Scientist: The target is a bacterial YCII-related domain-containing protein: MATYLYKIQPVKENFNETGTQEDFKIMGEHFVYLKDLMQKGILFFAGPCLDASMGLALFSAGSLEEAEKILNDDPAVKKGVVKGEVKEYRISIINRDWQEK

The starting minibinder is: SFYNIDKEELADLASRLVDAIKNGASKEEIREIFREIKELLGNNPDDTFADALDDDEDLEDMLYVFALILGAYFGGKSYREAQALQDLLRERDQ

A model of the two together, with the target as the first chain:
Amino acid sequence: MATYLYKIQPVKENFNETGTQEDFKIMGEHFVYLKDLMQKGILFFAGPCLDASMGLALFSAGSLEEAEKILNDDPAVKKGVVKGEVKEYRISIINRDWQEK
Amino acid sequence: SFYNIDKEELADLASRLVDAIKNGASKEEIREIFREIKELLGNNPDDTFADALDDDEDLEDMLYVFALILGAYFGGKSYREAQALQDLLRERDQ
């Protein structure tokens, strides 16, 4: 098992202004997809940049091929609302006492 | 016809949510409105938004999902208006 960094970016420029109703529906499906990964213990965190320029997530997979499957099964990637990439990642420095609230 | 939700009812609930946030309603009052929205959305088998609204999430994250809901049902202007509520909620809670 290794850690993978997942980055997505909207295909459309200025997504907050250019997104269609269908795009927003698909982003809802994307949110549910990520919650399912969390419930399965695969996803460590996910969140958007507040300017909507990209989203980041960190998850575990057994191989790069498995990580790319997780990426390509994301409805937002599948349906072409976002473009995504995964890279093997190392957590080198972490605040073990982090609590976000 | 279909198991579609009543958009007029959704718009009324959205207006209640906006007013509640602007008028300083408690977090629990705001969560109750989200529960009504979740129940309404659960009547639509063609989308997953009821599953995206989880009672245990932080209100800011629920507002993020709410913006997607308004964008999906009413379009980008409504999406952007809902995004502004996230900023308002952050300000009242800071």

Colleague: Every structure and outcome here is a computed prediction, not a laboratory measurement.

Scientist: Is this binder improved by F49Y?

Colleague: It appears not; predicted binding worsens sharply. The binder's Phe49, in helix 3, lies against target Lys25 and Gly28. Tyrosine adds a hydrogen bond to the backbone of target Phe24 but leaves Lys25. Binder Phe2 picks up Lys25, while Asp51 and Asp54 lose target Val32 and Lys35. Accommodating the hydroxyl may shift the helix. The start remains the running best.

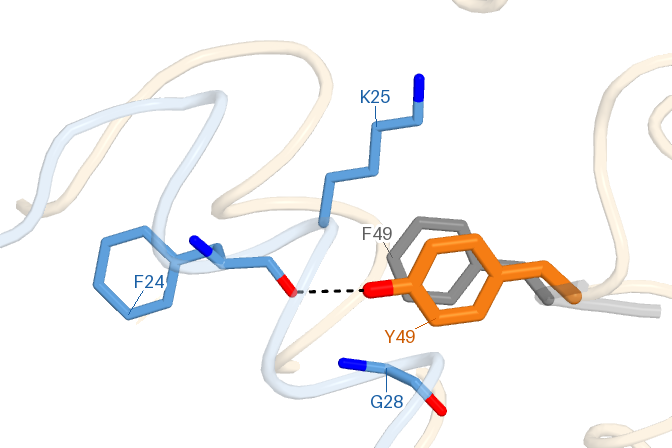
F49Y, with the old side chain gray, the new one orange, and target Phe24, Lys25 and Gly28 blue. Here and below, any dashes link polar atoms that lie close in one sampled model; the description keeps to bonds found in a majority of the models.

Scientist: Where does G76P land relative to the running best?

Colleague: Above it, in the predictions. The binder's Gly76, in helix 5, only grazes target Asn16 and Phe24. Proline's ring settles against target Glu17 and Phe24, although binder Tyr79 loses its hydrogen bond to Asn16. Proline probably helps by supplying nonpolar surface that glycine lacks, and it may stiffen the backbone too. This design becomes the running best.

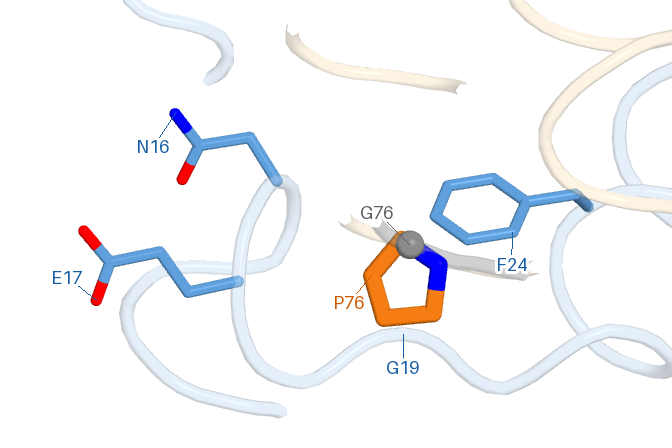
G76P beside target Asn16, Glu17, Gly19 and Phe24.

Scientist: How would you characterise the outcome of A72V+R80N?

Colleague: Predicted binding is greatly impaired. In binder helix 4, Val72 keeps alanine's contacts with target Gln21, Phe24 and Lys25, but neighbouring Tyr73 loses its backbone hydrogen bond to Gln21. In helix 5, Asn80 still touches target Asn16 but lacks arginine's hydrogen bond to that backbone and its reach to target Glu17. Crowding by valine or the shorter asparagine could be responsible.

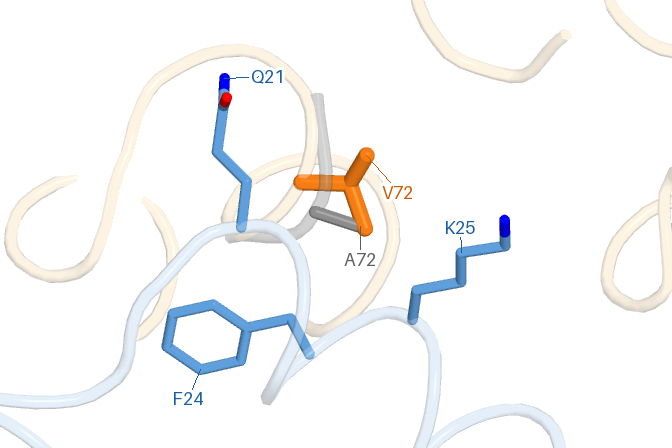
A72V beside target Gln21, Phe24 and Lys25.

Scientist: Does T48Y+D54E hold onto the target as well as the running best?

Colleague: No, it is predicted to hold on less well. The binder's Thr48, in helix 3, skims target Gly28, Glu29 and Val32, whereas the larger tyrosine rests on Glu29 and Val32. In the binder's loop, Glu54 loses aspartate's salt bridge to target Lys35 despite having the same charge. Neither swap can be blamed individually, and both are dropped.

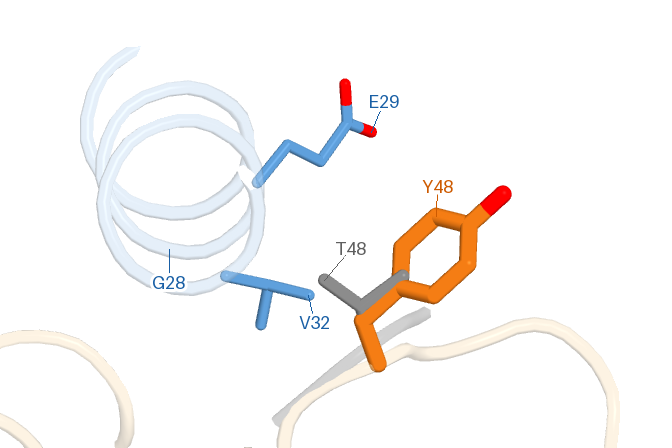
T48Y beside target Gly28, Glu29 and Val32.

Scientist: Is the binder improved by A52D+A72N?

Colleague: Apparently not; modelled binding is far worse. Binder Ala52 lightly touches target Phe31, Val32 and Lys35, and aspartate puts a charge against the Phe31 ring. Binder Asn72 keeps its contacts with target Gln21 and Lys25 but loses Phe24. The bridge from binder Asp54 to Lys35 also goes. Polar groups may suit these aromatic surroundings poorly, though the swaps aren't separated.

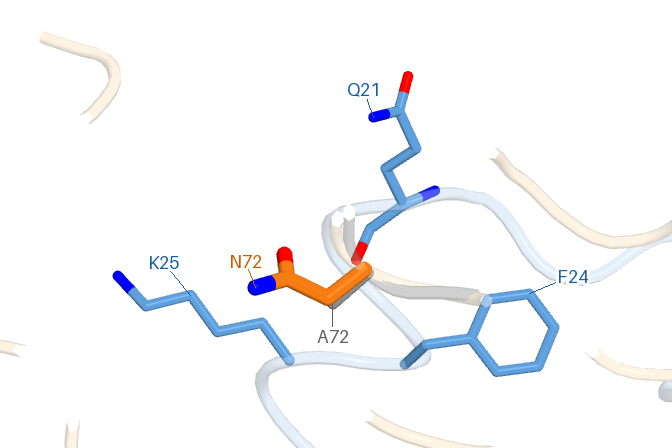
A72N beside target Gln21, Phe24 and Lys25.

Scientist: Where does Y79K fall against the running best?

Colleague: Below it, by prediction. The binder's Tyr79, in helix 5, leans on target Asn16 and Phe24. Lysine still meets Phe24 and now hydrogen bonds to Asn16 instead of lying against it. A flexible, charged chain probably covers this patch less well than a broad ring, so tyrosine stays.

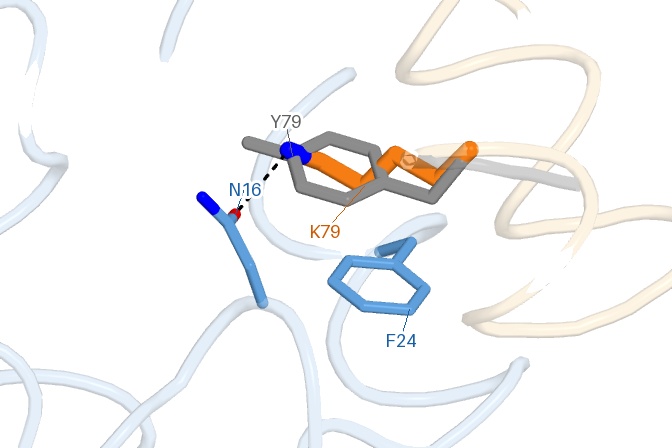
Y79K beside target Asn16 and Phe24.

Scientist: What is the binding outcome of Y64F+Y79V?

Colleague: Binding is predicted to be impaired. In binder helix 4, Phe64 preserves tyrosine's contacts with target Phe31 and Pro48. Binder Val79 likewise keeps target Asn16 and Phe24, but its neighbour Arg80 lets go of target Asn16 and Glu17. Since lysine at 79 also does worse, losing that ring is a plausible cause, although Y64F may contribute.

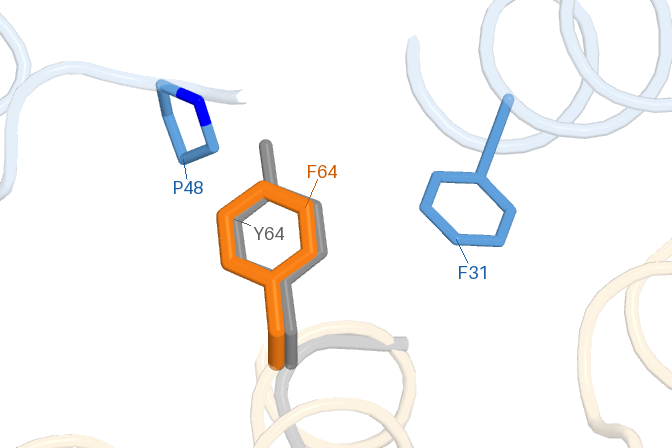
Y64F beside target Phe31 and Pro48.

Scientist: Does the A67S design hold on as well as before?

Colleague: Yes, just as well in the predictions. Binder position 67 is in helix 4, but neither alanine nor serine makes lasting contact with the target. The added hydroxyl seems tolerated, and the swap isn't kept.

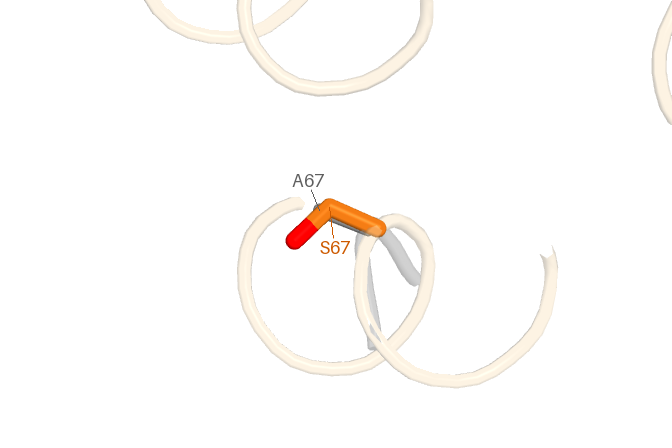
A67S, with no target residue near enough to draw.

Scientist: Does F2L improve the binder?

Colleague: It appears not; predicted binding hardly changes. Neither phenylalanine nor the smaller leucine engages the target steadily from this spot in binder helix 1. Binder Thr48 gains contact with target Val32, to no evident benefit.

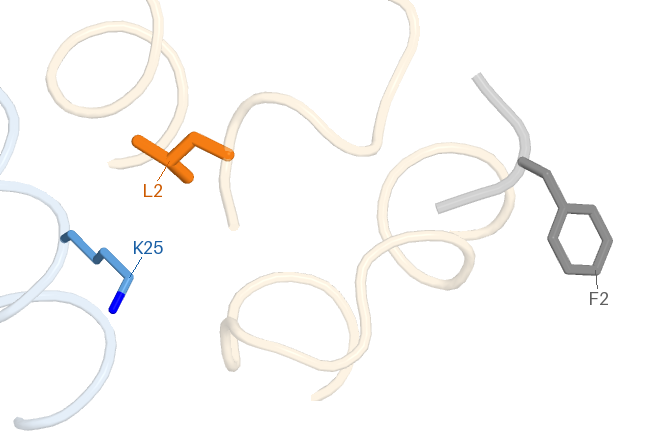
F2L near target Lys25, with the old binder laid onto the new pose.

Scientist: Where does D54E+F74T land?

Colleague: Far below the running best in predicted binding. Binder Glu54 again loses the salt bridge to target Lys35. In binder helix 4, both Phe74 and its replacement only brush target Gln21. Trading a large ring for a small polar side chain might disturb the binder's own packing, but this pair can't establish that.

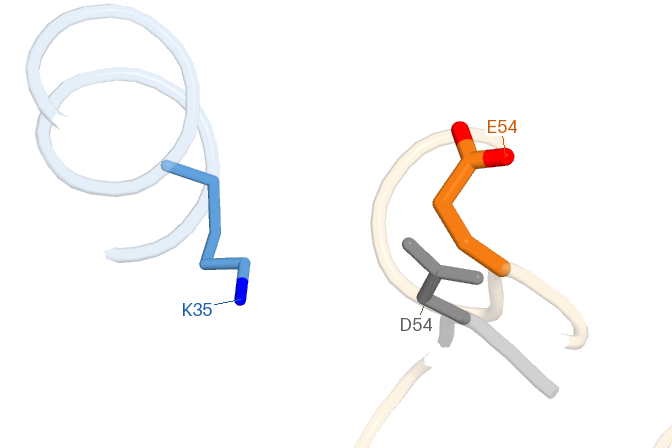
D54E beside target Lys35.

Scientist: Characterise the outcome of D54T.

Colleague: Essentially unchanged binding, as modelled. The binder's Asp54 forms a salt bridge with target Lys35, and threonine replaces it with a hydrogen bond. A negative charge therefore seems dispensable at this loop position. The running best still carries only G76P.

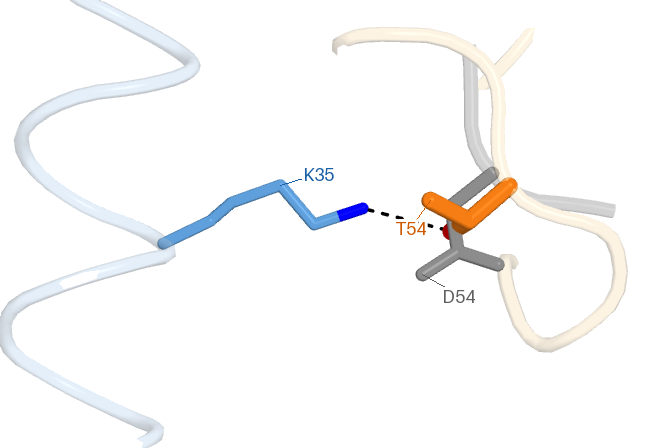
D54T beside target Lys35.

Scientist: With F74L, does the binder hold on as well?

Colleague: No, it is expected to hold on far less well. Like phenylalanine, binder Leu74 scarcely reaches target Gln21, so direct contact doesn't explain the drop. Elsewhere, binder Asp54 loses target Lys35 and binder Pro76 loses target Glu17, while binder Gln83 gains a hydrogen bond to target Asn16. Both designs replacing Phe74 fare badly, suggesting that its ring supports the shape of the binding face.

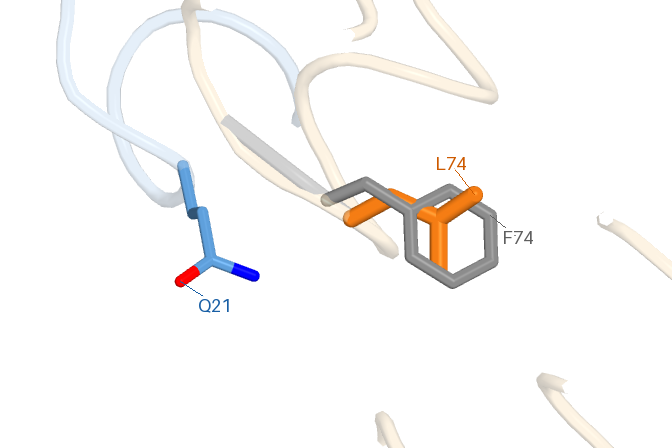
F74L beside target Gln21.

Scientist: Is D46N an improvement?

Colleague: It seems not; the prediction is about the same. In the running best, the binder's loop residue Asp46 has no stable target contact, and asparagine merely grazes target Lys25. Removing the charge apparently costs little.

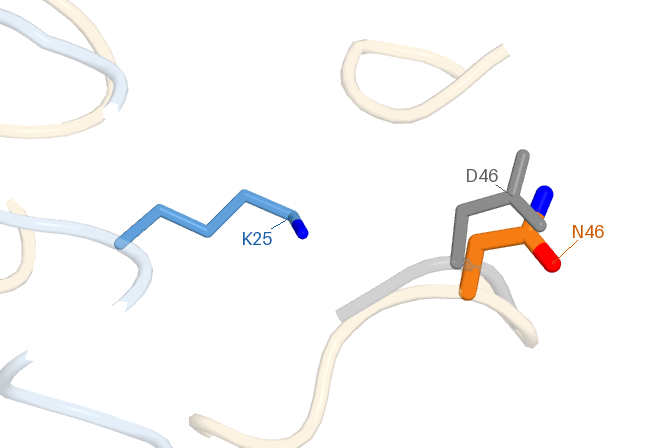
D46N beside target Lys25.

Scientist: Where does D54E+E57T stand relative to the running best?

Colleague: Above it, as predicted binding goes. The binder's loop residues Asp54 and Glu57 both give up salt bridges to target Lys35: Glu54 has no lasting contact, and Thr57 only brushes the lysine. Binder Ala52 and Asp61 now rest on target Phe31, while binder Tyr64 leaves target Pro48. Releasing the loop may allow a closer fit around Phe31. Neither swap appears alone, so the credit belongs to the pair, which joins G76P in the running best.

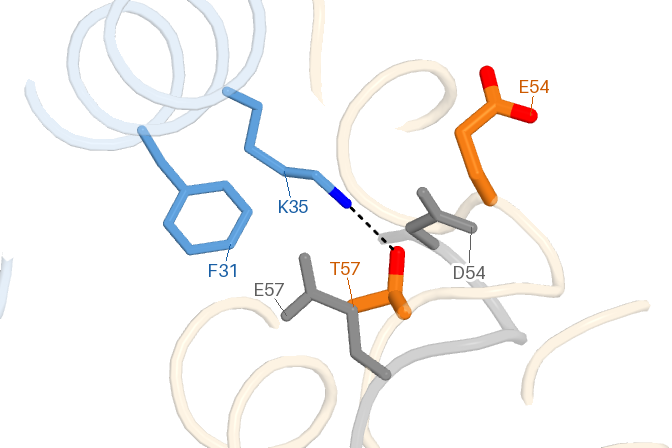
D54E+E57T beside target Phe31 and Lys35.

Scientist: What is the outcome of F2L on this background?

Colleague: Predicted binding is about unchanged. Binder Leu2 now lies against target Lys25, where Phe2 has no steady contact. That addition seems too minor to matter, so phenylalanine stays.

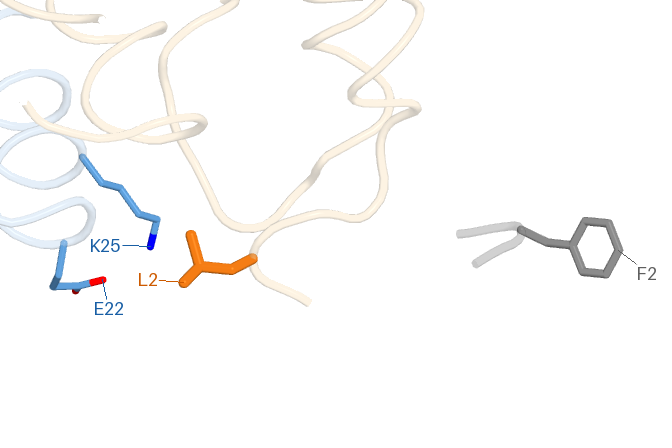
F2L near target Glu22 and Lys25, with the old binder laid onto the new pose.

Scientist: Does F2L+S78A hold the target as well as before?

Colleague: Yes, about as well, according to the predictions. Binder positions 2 and 78, in helices 1 and 5, lack stable target contacts before and after. Leucine's contact with target Lys25 doesn't recur, and serine's hydroxyl appears unnecessary.

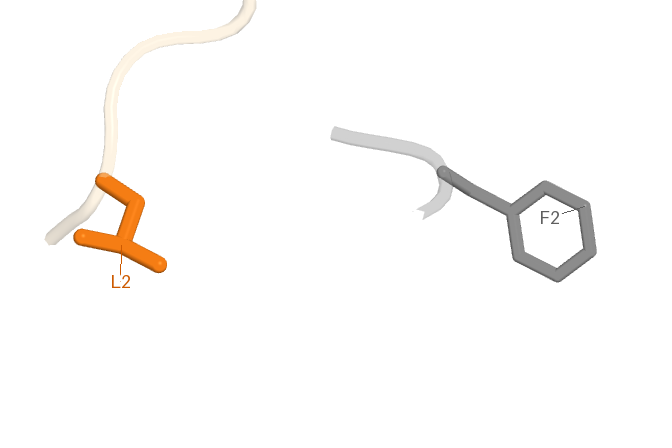
F2L, with the old binder laid onto the new pose and no target residue near enough to draw.

Scientist: Is the binder improved by N44Q+Q86L?

Colleague: It appears not; computed binding stays level. Neither binder position, 44 in a loop or 86 in helix 5, engages the target before or after. Binder Asp46 gains a salt bridge to target Lys25 but also approaches the like-charged Glu29. Binder Thr48 gains target Glu29, while binder Asp51 loses target Val32. These shifts may cancel out.

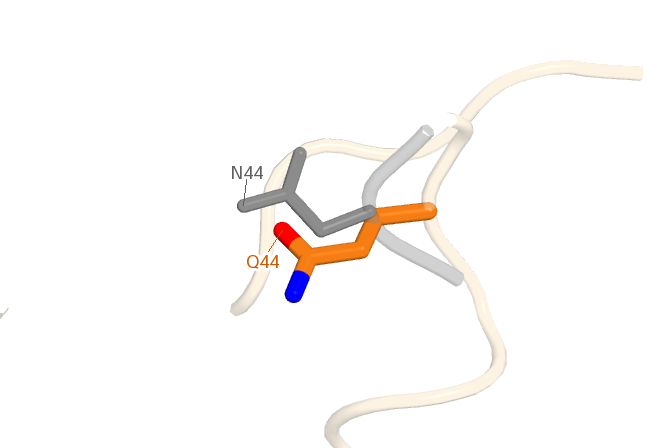
N44Q, with no target residue near enough to draw.

Scientist: Where does D61F land against the running best?

Colleague: Far below it, in the predictions. The binder's Asp61, in helix 4, sits against target Phe31, and so does phenylalanine. Aromatic rings often pair well, and the contacts don't explain this loss. There may be too little room for the larger side chain.

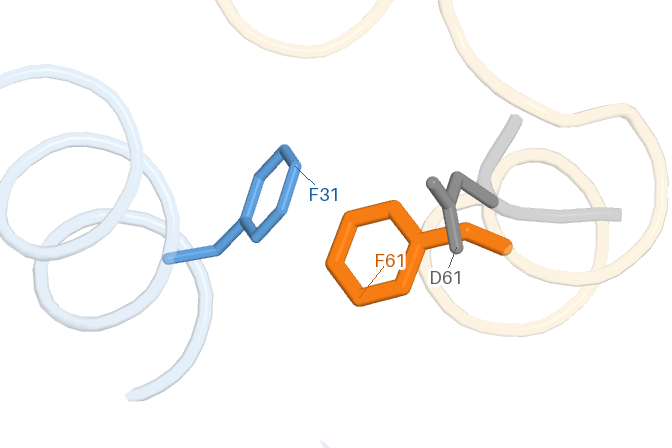
D61F beside target Phe31.

Scientist: How would you describe the outcome of D51K?

Colleague: Little change in expected binding. At binder position 51, in helix 3, aspartate and lysine both rest on target Val32. Valine is uncharged, so this contact probably depends on carbon atoms that either side chain can supply. The swap isn't kept.

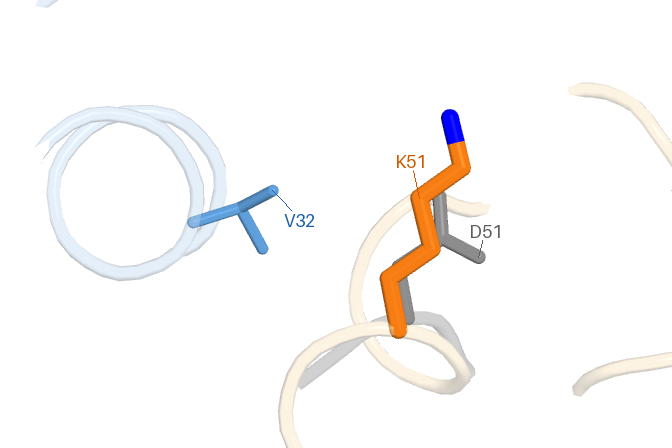
D51K beside target Val32.

Scientist: Which design is best overall?

Colleague: The one carrying G76P+D54E+E57T. Its interface is confidently modelled, and it is predicted to bind far better than the start: SFYNIDKEELADLASRLVDAIKNGASKEEIREIFREIKELLGNNPDDTFADALEDDTDLEDMLYVFALILGAYFGPKSYREAQALQDLLRERDQ

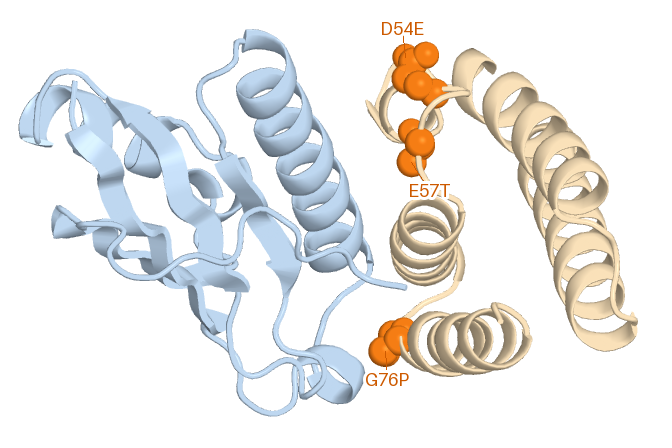
The final complex, with the target pale blue, the binder pale orange, and side chains that differ from the start as orange spheres.

Scientist: What does this target want from a binder?

Colleague: The predictions favor close packing around target Phe24 and Phe31. Binder Ala72, Pro76 and Tyr79 cover Phe24, suggesting a small side chain at 72, proline at 76 and an aromatic ring at 79. Nearby, the binder's long Arg80 hydrogen bonds to the backbone of target Asn16, and binder residues 72 and 73 make backbone hydrogen bonds to target Gln21.

Binder Ala52, Asp61, Tyr64 and Val65 surround Phe31. Between these patches, the binder's nonpolar Leu68 meets target Met27, and its Phe49 lies over target Lys25 and Gly28. Salt bridges to target Lys35 appear optional, since binder Glu54 with Thr57 is favored without them, and binder position 51 accepts either charge.

On the binder, the predictions argue against adding a hydroxyl to Phe49, putting a bulky ring at 61, or removing the rings of Tyr79 and Phe74, even though the latter hardly touches the target. Less certainly, because the evidence comes from paired swaps, they disfavor larger or polar replacements for Ala52 and Ala72, and shortening Arg80.